Mutating a helical minibinder against the methyltransferase RsmD

The site posed a problem of mixed chemistry: a binder had to cover exposed leucine, alanine and proline side chains while accommodating the acidic and polar groups around them. The target was the 16S rRNA (guanine(966)-N(2))-methyltransferase RsmD from Gemmatimonadota. Nothing was measured, and all structures and outcomes here came from a structure prediction model.

Target sequence: MRIIAGAWRGRTISAPPNEVVRPTADRAREAWMSMLHHELPDARVVDLFAGSGSLGLEALSRGAESCDFVELSSSALKSLRDNAAKLGAGARATIHRADALEFVQGKGPDTWDLAFADPPYNLGLGAQLATLWLEQPFSRILSVEHHAEEEMPPASDRRSWGTTGVSIYRQPSSSRSGER

Starting binder: HNFRAERREGAREVSRIEGEEFEMLREMLKFILRFALRLRERGQASERAGRMLRRLLARLRRQWRQSGNRSQGERIERIFDFIERYLERVFAQ

This is the structural model for those sequences.
Amino acid sequence: MRIIAGAWRGRTISAPPNEVVRPTADRAREAWMSMLHHELPDARVVDLFAGSGSLGLEALSRGAESCDFVELSSSALKSLRDNAAKLGAGARATIHRADALEFVQGKGPDTWDLAFADPPYNLGLGAQLATLWLEQPFSRILSVEHHAEEEMPPASDRRSWGTTGVSIYRQPSSSRSGER
Amino acid sequence: HNFRAERREGAREVSRIEGEEFEMLREMLKFILRFALRLRERGQASERAGRMLRRLLARLRRQWRQSGNRSQGERIERIFDFIERYLERVFAQ
Repeated sequence: MRIIAGAWRGRTISAPPNEVVRPTADRAREAWMSMLHHELPDARVVDLFAGSGSLGLEALSRGAESCDFVELSSSALKSLRDNAAKLGAGARATIHRADALEFVQGKGPDTWDLAFADPPYNLGLGAQLATLWLEQPFSRILSVEHHAEEEMPPASDRRSWGTTGVSIYRQPSSSRSGER
Repeated sequence: HNFRAERREGAREVSRIEGEEFEMLREMLKFILRFALRLRERGQASERAGRMLRRLLARLRRQWRQSGNRSQGERIERIFDFIERYLERVFAQ
């Protein structure tokens, strides 16, 4: 799998032992990053359910200031550490062995500018994460990948490509005026 | 134990909340009903998920009470009470 754009464009990152999905997955990821194009430069990012780190590393490649990576699987964490080291992410990448839903509890609305989540399908984790965000935001923007037909809380923006859906949650208006 | 029927009843009551200013509230309450049922049917109605949905419901109730849009107040309070009891039953087992 390859970094699509930015400072690391074309660089190869390794995936966990599971088989790599075909170019369709890359097309969905590019579309997702394009939806957030203007939010990525200088952003403080968290990649919840980081896996091999492809989303968070792509965000760093596209100009994010920093990325916290949250992952619980030992094999995924090994791949994530290897990939971050290979790309020379350095102090911009911080890796946490944690459950994503627990990790975000108690965080405030300005902890991160942008939160990404690509949880495993059919466990309701995406909807649960979005529910937590709506109850108490832990970022300025939350972006969640899910199955296109998955029941999600009402989102600021929602799109689908085949069986893949993305829902984006944005805090109301306060970002412009500094109001809460 | 007929959570589907209760979900449909709740959705009908939520739809009776009138006014465009309540559109987001209606959508959020319908989501809570549907998602709770979905988790129950998949064997995923964990205590954590139940706490999360009850906290969202409580936040929505506070926001509505603080909004100054207290028209239909008795009806809306009864709908919140209904959904709260529904969540208790869905996540009790």

The 93-residue binder met the site with its second and third helices and the loop between them. All mutations were in the binder, and every residue numbered 99 or above belongs to the target. Each round began from the best design so far, called the template, and was compared with it.

Round 1 tested M28L+F31L+A49E. In helix 2, M28 lay against target L134 and P154, and F31 covered the target loop from E151 to P154. In helix 3, A49 grazed Q128. The calculation strongly disfavored the variant and could not place it reliably. A smaller side chain at 31 may have left the loop poorly covered, but the three effects could not be separated.

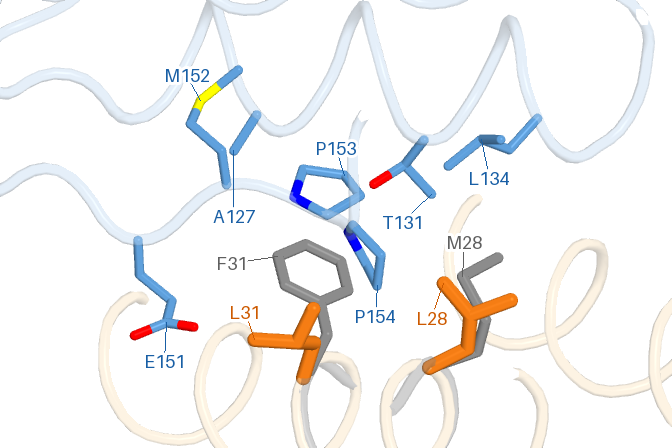
F31L and M28L overlaid on the template's pose, with old side chains in gray, new ones in orange, and target residues, including L134 and E151 to P154, in blue. These views use one predicted model apiece and draw its polar contacts as dashes; the discussion ignores those that don't recur across predictions.

Round 2 combined F31M with Q44N+R48P. Q44, in the binder's connecting loop, hydrogen bonded to the backbone of target N122 and touched L123. R48, in helix 3, formed salt bridges with D99 and E102 and leaned on L101. By the model, this design was far less likely to bind. No dependable complex emerged, perhaps because an aromatic ring and a paired charge had been removed together.

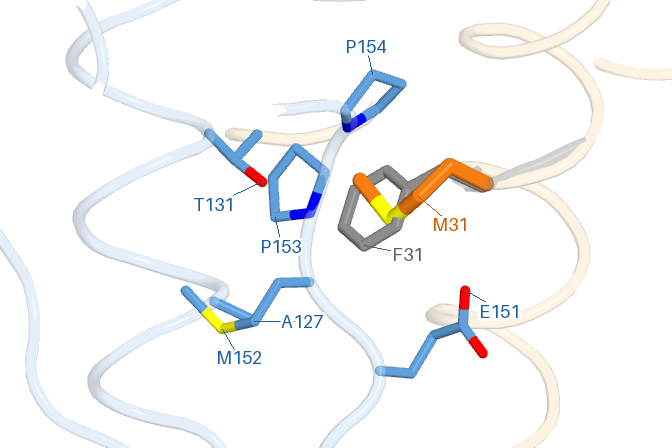
F31M overlaid on the template's pose, near target A127, T131 and E151 to P154.

Round 3 introduced R42H+R48W+L56Y. R42, at the end of helix 2, paired with target E150, and R48 with D99 and E102. L56, in helix 3, rested on T131, L134 and E135. The set was heavily disfavored by the calculation, and its placement was uncertain. Lost salt bridges or crowding by the new rings could have been responsible.

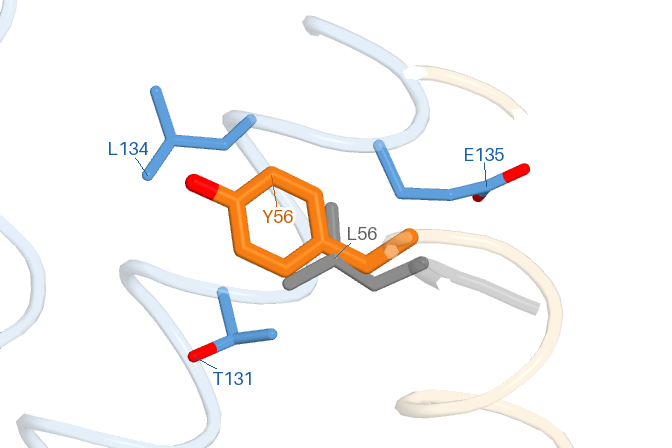
L56Y beside target T131, L134 and E135.

Round 4 made the single mutation A49P, early in helix 3, where alanine had only brushed target Q128. The model found this variant more likely to bind, and it became the template. Proline sat against Q128, and binder M52 gained contact with target L101. Proline is often tolerated near the start of a helix, and its ring probably filled space that alanine had left open.

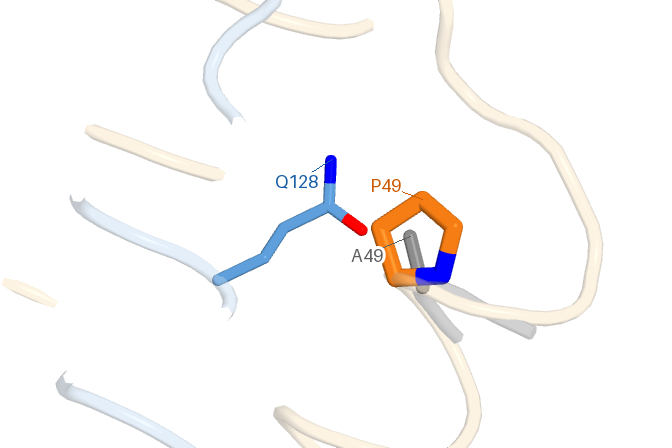
A49P next to target Q128.

Round 5 tried F31V alone. In the new template, the phenylalanine touched target A127 as well as E151 to P154. Binding became much less likely, by the model, and no reliable arrangement was found. The short, branched valine presumably could not span a surface whose proline rings are good partners for a flat aromatic face.

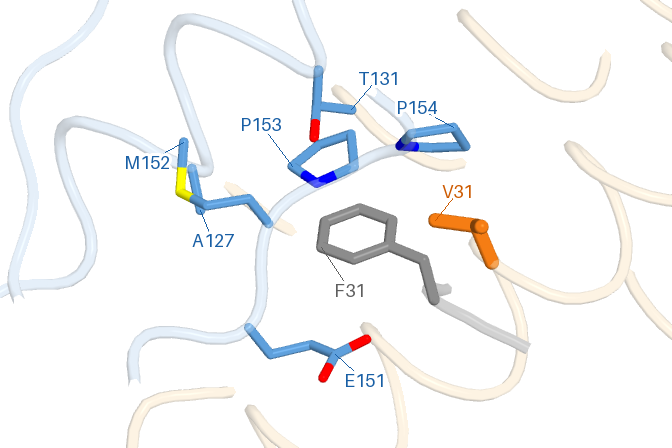
F31V among target A127, T131 and E151 to P154.

Round 6 brought in M24L+M52R+L53Y. M24, in helix 2, touched target P154. In helix 3, M52 lay across L101, Q128 and L132, while L53 skimmed T131. The calculation disfavored the combination by a wide margin. R52 and Y53 hydrogen bonded to Q128 and T131, respectively, and binder R38 gained a salt bridge with E151. However, L24 hardly reached P154, F35 left Q128, and the Q44 bond to N122 and the R48 bridge to D99 disappeared. The larger polar side chains may have made their bonds at the expense of the surrounding fit.

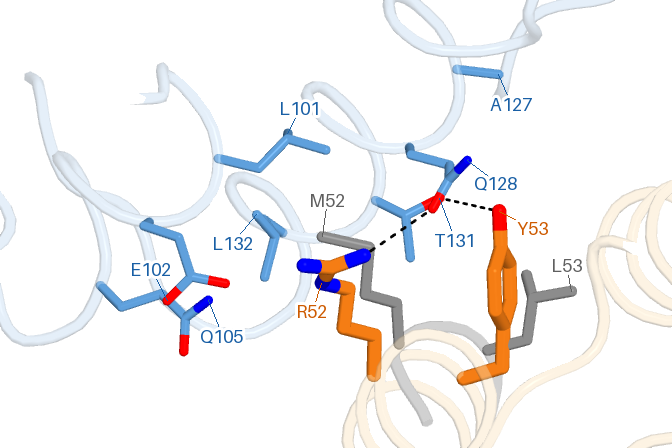
M52R and L53Y with target residues including L101, Q128, T131 and L132.

Round 7 isolated R48Q, replacing the arginine that bridged target D99 and E102. This variant was far less likely to bind, by the model. Glutamine made only glancing contact with L101 and Q105. Elsewhere, binder F35 lost G124, Q44 lost its bond to N122, and P49 came off Q128. The spread of these losses suggested that the salt bridges helped seat this whole end of the binder.

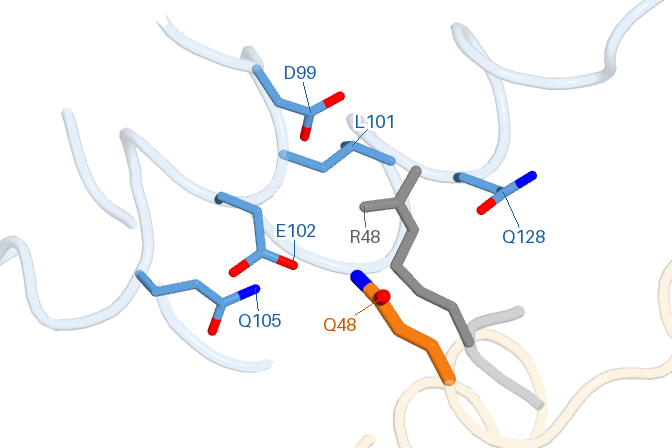
R48Q facing target D99, L101, E102, Q105 and Q128.

Round 8 tested M24L+L53F+Q66L. M24 rested on target P154, L53 lightly touched T131, and Q66, farther along helix 3, had no lasting target contact. The result was strongly disfavored by the calculation. L24 kept P154, L66 stayed clear, and F53 and M52 both settled on T131. Meanwhile Q44 lost its bond to N122, P49 lost Q128, and M52 lost L101. As in round 6, a ring at 53 may have shifted the helix, although both variants also carried M24L.

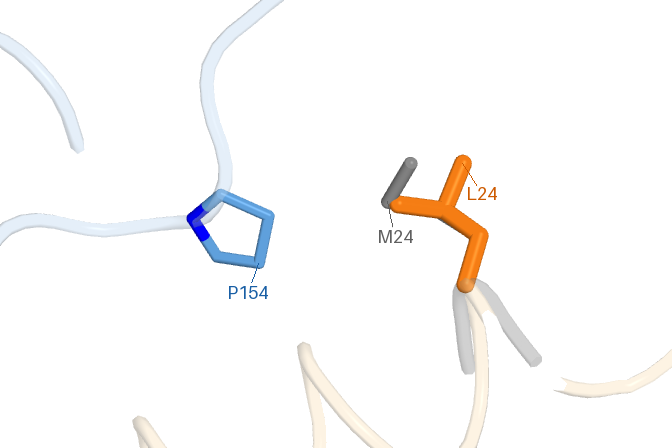
M24L beside target P154.

Round 9 applied M24Y+R42K+M52I. M24 contacted target P154, R42 by now only grazed N122, and M52 lay on L101, Q128 and L132. The calculation favored this design, and all three mutations entered the template. I52 fitted against Q128, T131 and L132, and binder R55 gained a hydrogen bond to Q105. Y24 and K42 made only faint contact with L134 and N122, respectively. A compact hydrophobic residue at 52 may have suited the target helix, but its contribution was not isolated.

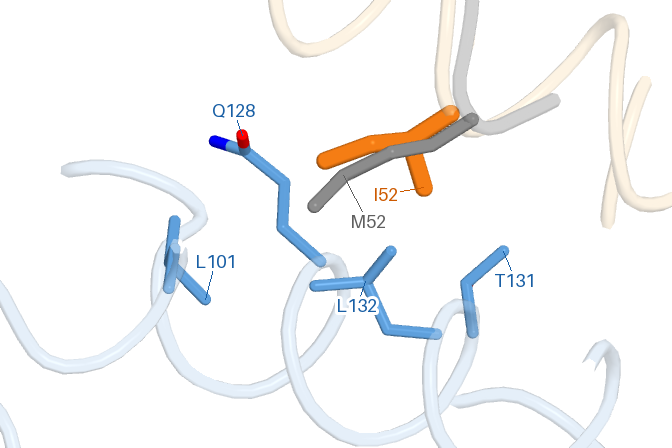
M52I among target L101, Q128, T131 and L132.

Round 10 examined F31K+R51V+L56I. F31 covered target M152 to P154, R51 in helix 3 brushed Q105, and L56 met T131, L134 and E135. The model judged binding far less likely and gave no trustworthy complex. Placing a flexible, charged lysine on a largely nonpolar patch was a plausible cause, though the other mutations could have contributed.

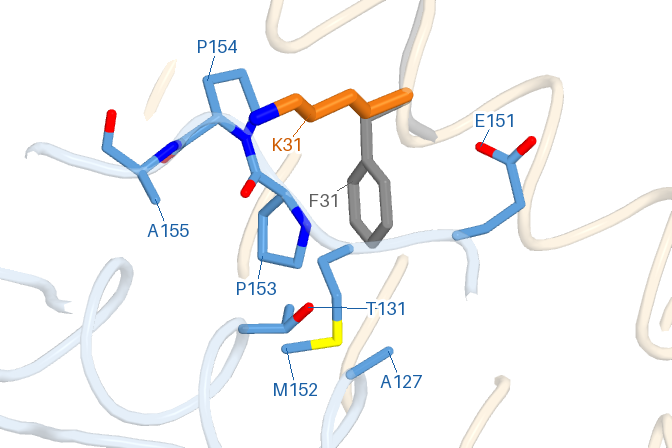
F31K overlaid on the template's pose, near target A127, T131 and E151 to A155.

Round 11 made one mutation, F35N. This phenylalanine, a helical turn beyond F31, lay over target G124, A127 and Q128. The variant was sharply disfavored by the calculation. Asparagine barely reached A127 and E151. Glycine and alanine leave room on a helix surface for a broad ring, and a small polar amide probably could not fill it.

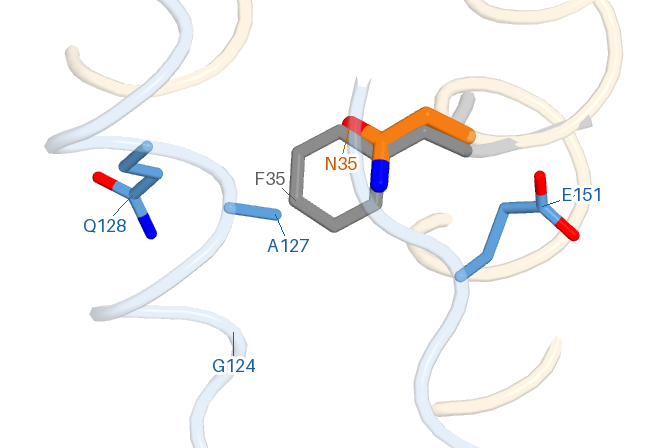
F35N with target G124, A127, Q128 and E151.

Round 12 tried L56T, where leucine contacted target T131, L134 and E135. By the model, the variant was about as likely to bind as the template, which was retained. Threonine kept only T131, and binder R55 lost its bond to Q105, while F31 gained E151. Leucine's full reach seemed dispensable here, or its loss was offset elsewhere.

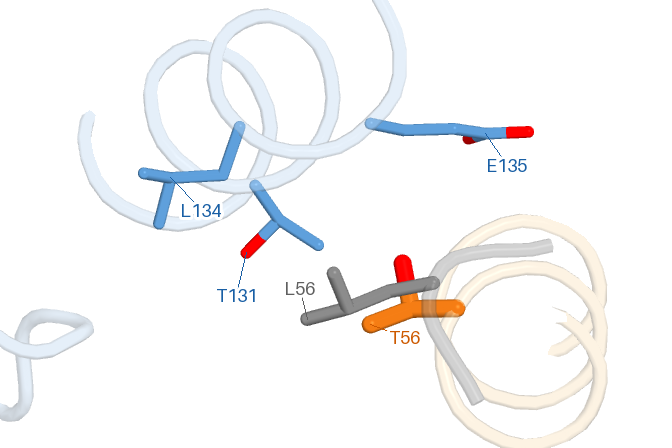
L56T beside target T131, L134 and E135.

Round 13 combined Y24F+F31E+R51Q. Y24 and R51 had marginal contacts with target L134 and Q105, respectively, and F31 sat on M152 to P154. The calculation strongly disfavored this set, leaving its position on the target unresolved. Glutamate at 31 would have sacrificed the ring's packing and might also have been repelled by nearby E151.

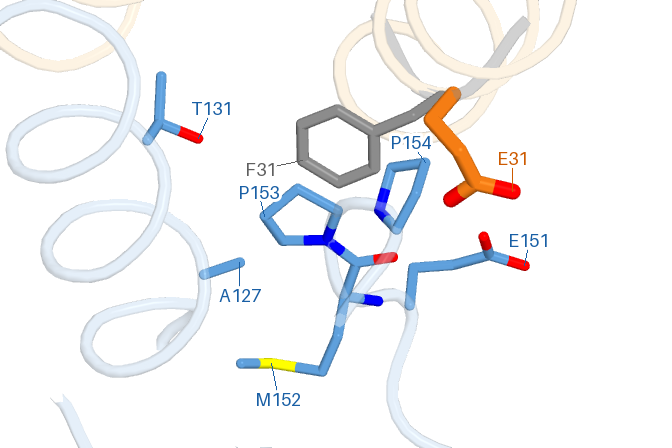
F31E overlaid on the template's pose, near target A127, T131 and E151 to P154.

Round 14 changed helix 2 with E23R+M28L+R38S. E23 had no persistent target contact, M28 touched L134 and P154, and R38 skimmed E151. This design was more likely to bind, by the model, and became the template. L28 retained P154, while R23 and S38 made no steady contact with the target. The contacts did not explain the gain. The acceptance of M28L here did suggest that F31L or A49E had mattered more in round 1.

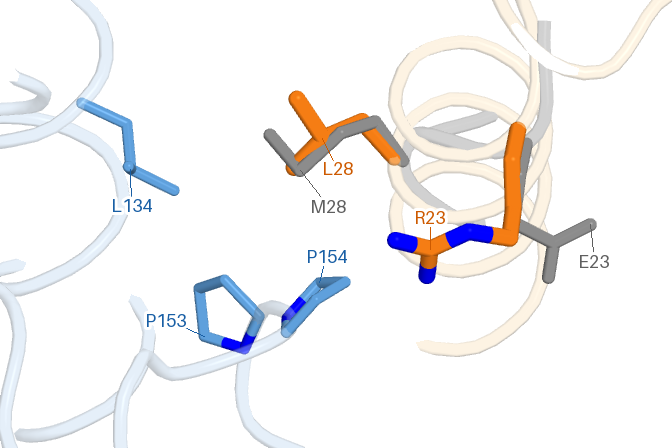
M28L and E23R with target L134, P153 and P154.

Round 15 introduced F31Y+P49F+I52F. F31 touched target A127 and M152 to P154, P49 met Q128, and I52 lay on Q128, T131 and L132. Binding was much less likely, by the model, and the binder could not be placed with confidence. All three side chains grew, so crowding was a reasonable guess, particularly around Q128.

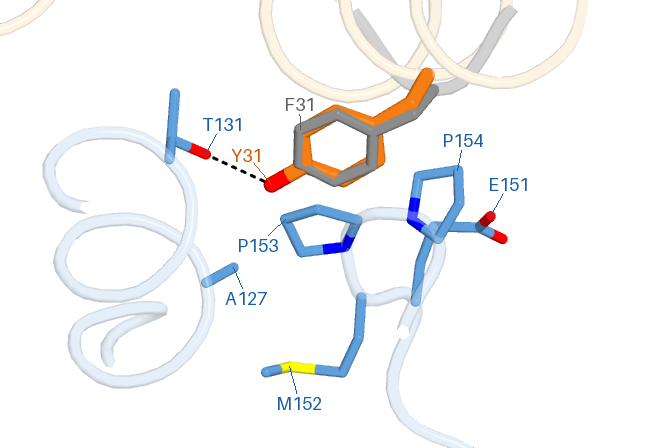
F31Y among target A127, T131 and E151 to P154.

Round 16 tested R34A+L53A+R55E. R34, in helix 2, formed a salt bridge with target E151, and L53 grazed T131. R55, in helix 3, hydrogen bonded to Q105 and paired with E135. The calculation heavily disfavored the variant and produced no reliable interface. Removing both arginines and setting a negative charge beside E135 probably spoiled the charge match.

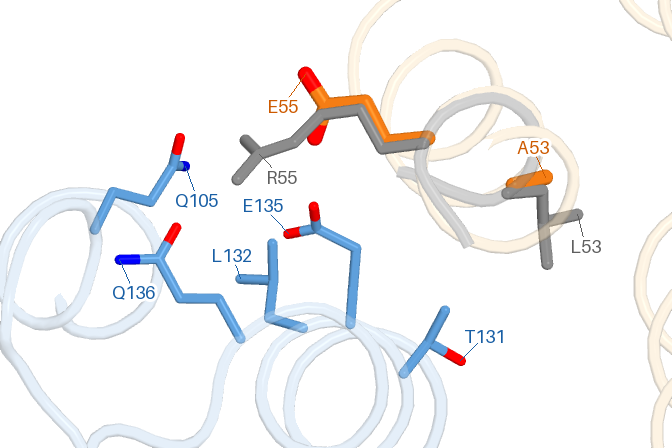
R55E and L53A overlaid on the template's pose, near target residues including Q105, T131 and E135.

Round 17 applied F31M+R48K+I52A. F31 covered target A127 and M152 to P154, R48 bridged D99 and E102, and I52 contacted Q128, T131 and L132. The model found this design far less likely to bind, with no dependable pose. Lysine preserved the charge at 48, so the cause may have been reduced packing at 31 and 52, the loss of arginine's broad hydrogen-bonding group, or both.

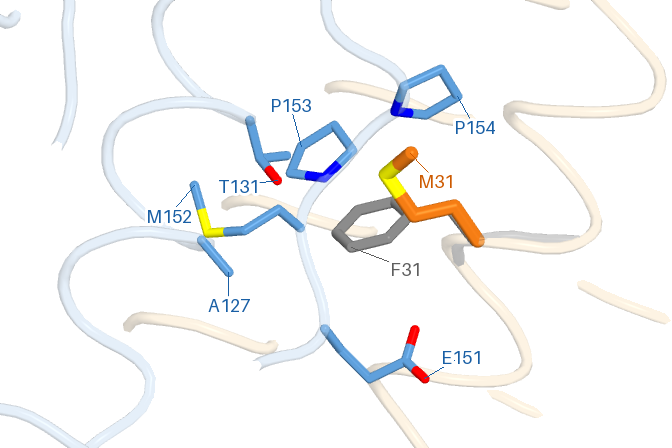
F31M overlaid on the template's pose, beside target A127, T131 and E151 to P154.

The best design overall was the template from round 14, carrying E23R+M24Y+M28L+R38S+R42K+A49P+M52I. By the model, it was far more likely to bind than the starting design, and its interface was predicted with confidence.

Final binder: HNFRAERREGAREVSRIEGEEFRYLRELLKFILRFALSLREKGQASERPGRILRRLLARLRRQWRQSGNRSQGERIERIFDFIERYLERVFAQ

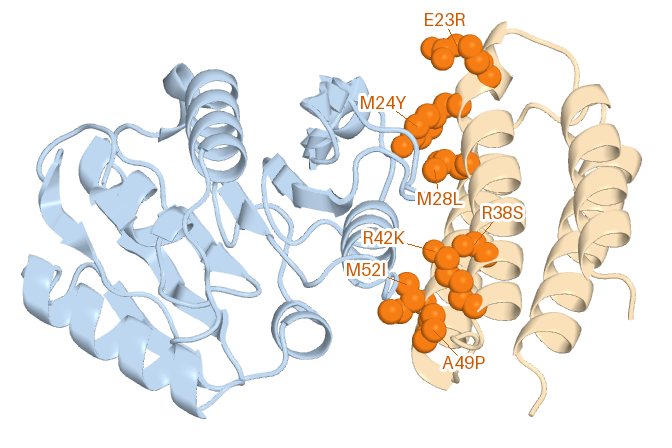
The final complex, with the target in pale blue, the binder in pale orange, and side chains that differ from the start as orange spheres.

The predictions favored a binder with phenylalanine at 31, against target A127 and M152 to P154, another at 35, over G124, A127 and Q128, and arginine at 48, between D99 and E102. Single mutations supported each of these choices, as well as proline over alanine at 49, against Q128. The favored design also placed isoleucine at 52 on the target helix and leucine at 28 on P154, though both arrived with other mutations. Position 56 accepted either leucine or threonine.

Around that core, the favored design paired binder R34 with target E151, set R55 and R59 against E135, and kept the hydrogen bond from Q44 to the backbone of N122, although none of these was tested alone. The predictions argued against shrinking either phenylalanine, making those positions polar, or neutralizing 48. With less certainty, because the mutations came in groups, they also argued against aromatic rings at 49, 52 or 53, arginine at 52, and acidic side chains facing the target's glutamates.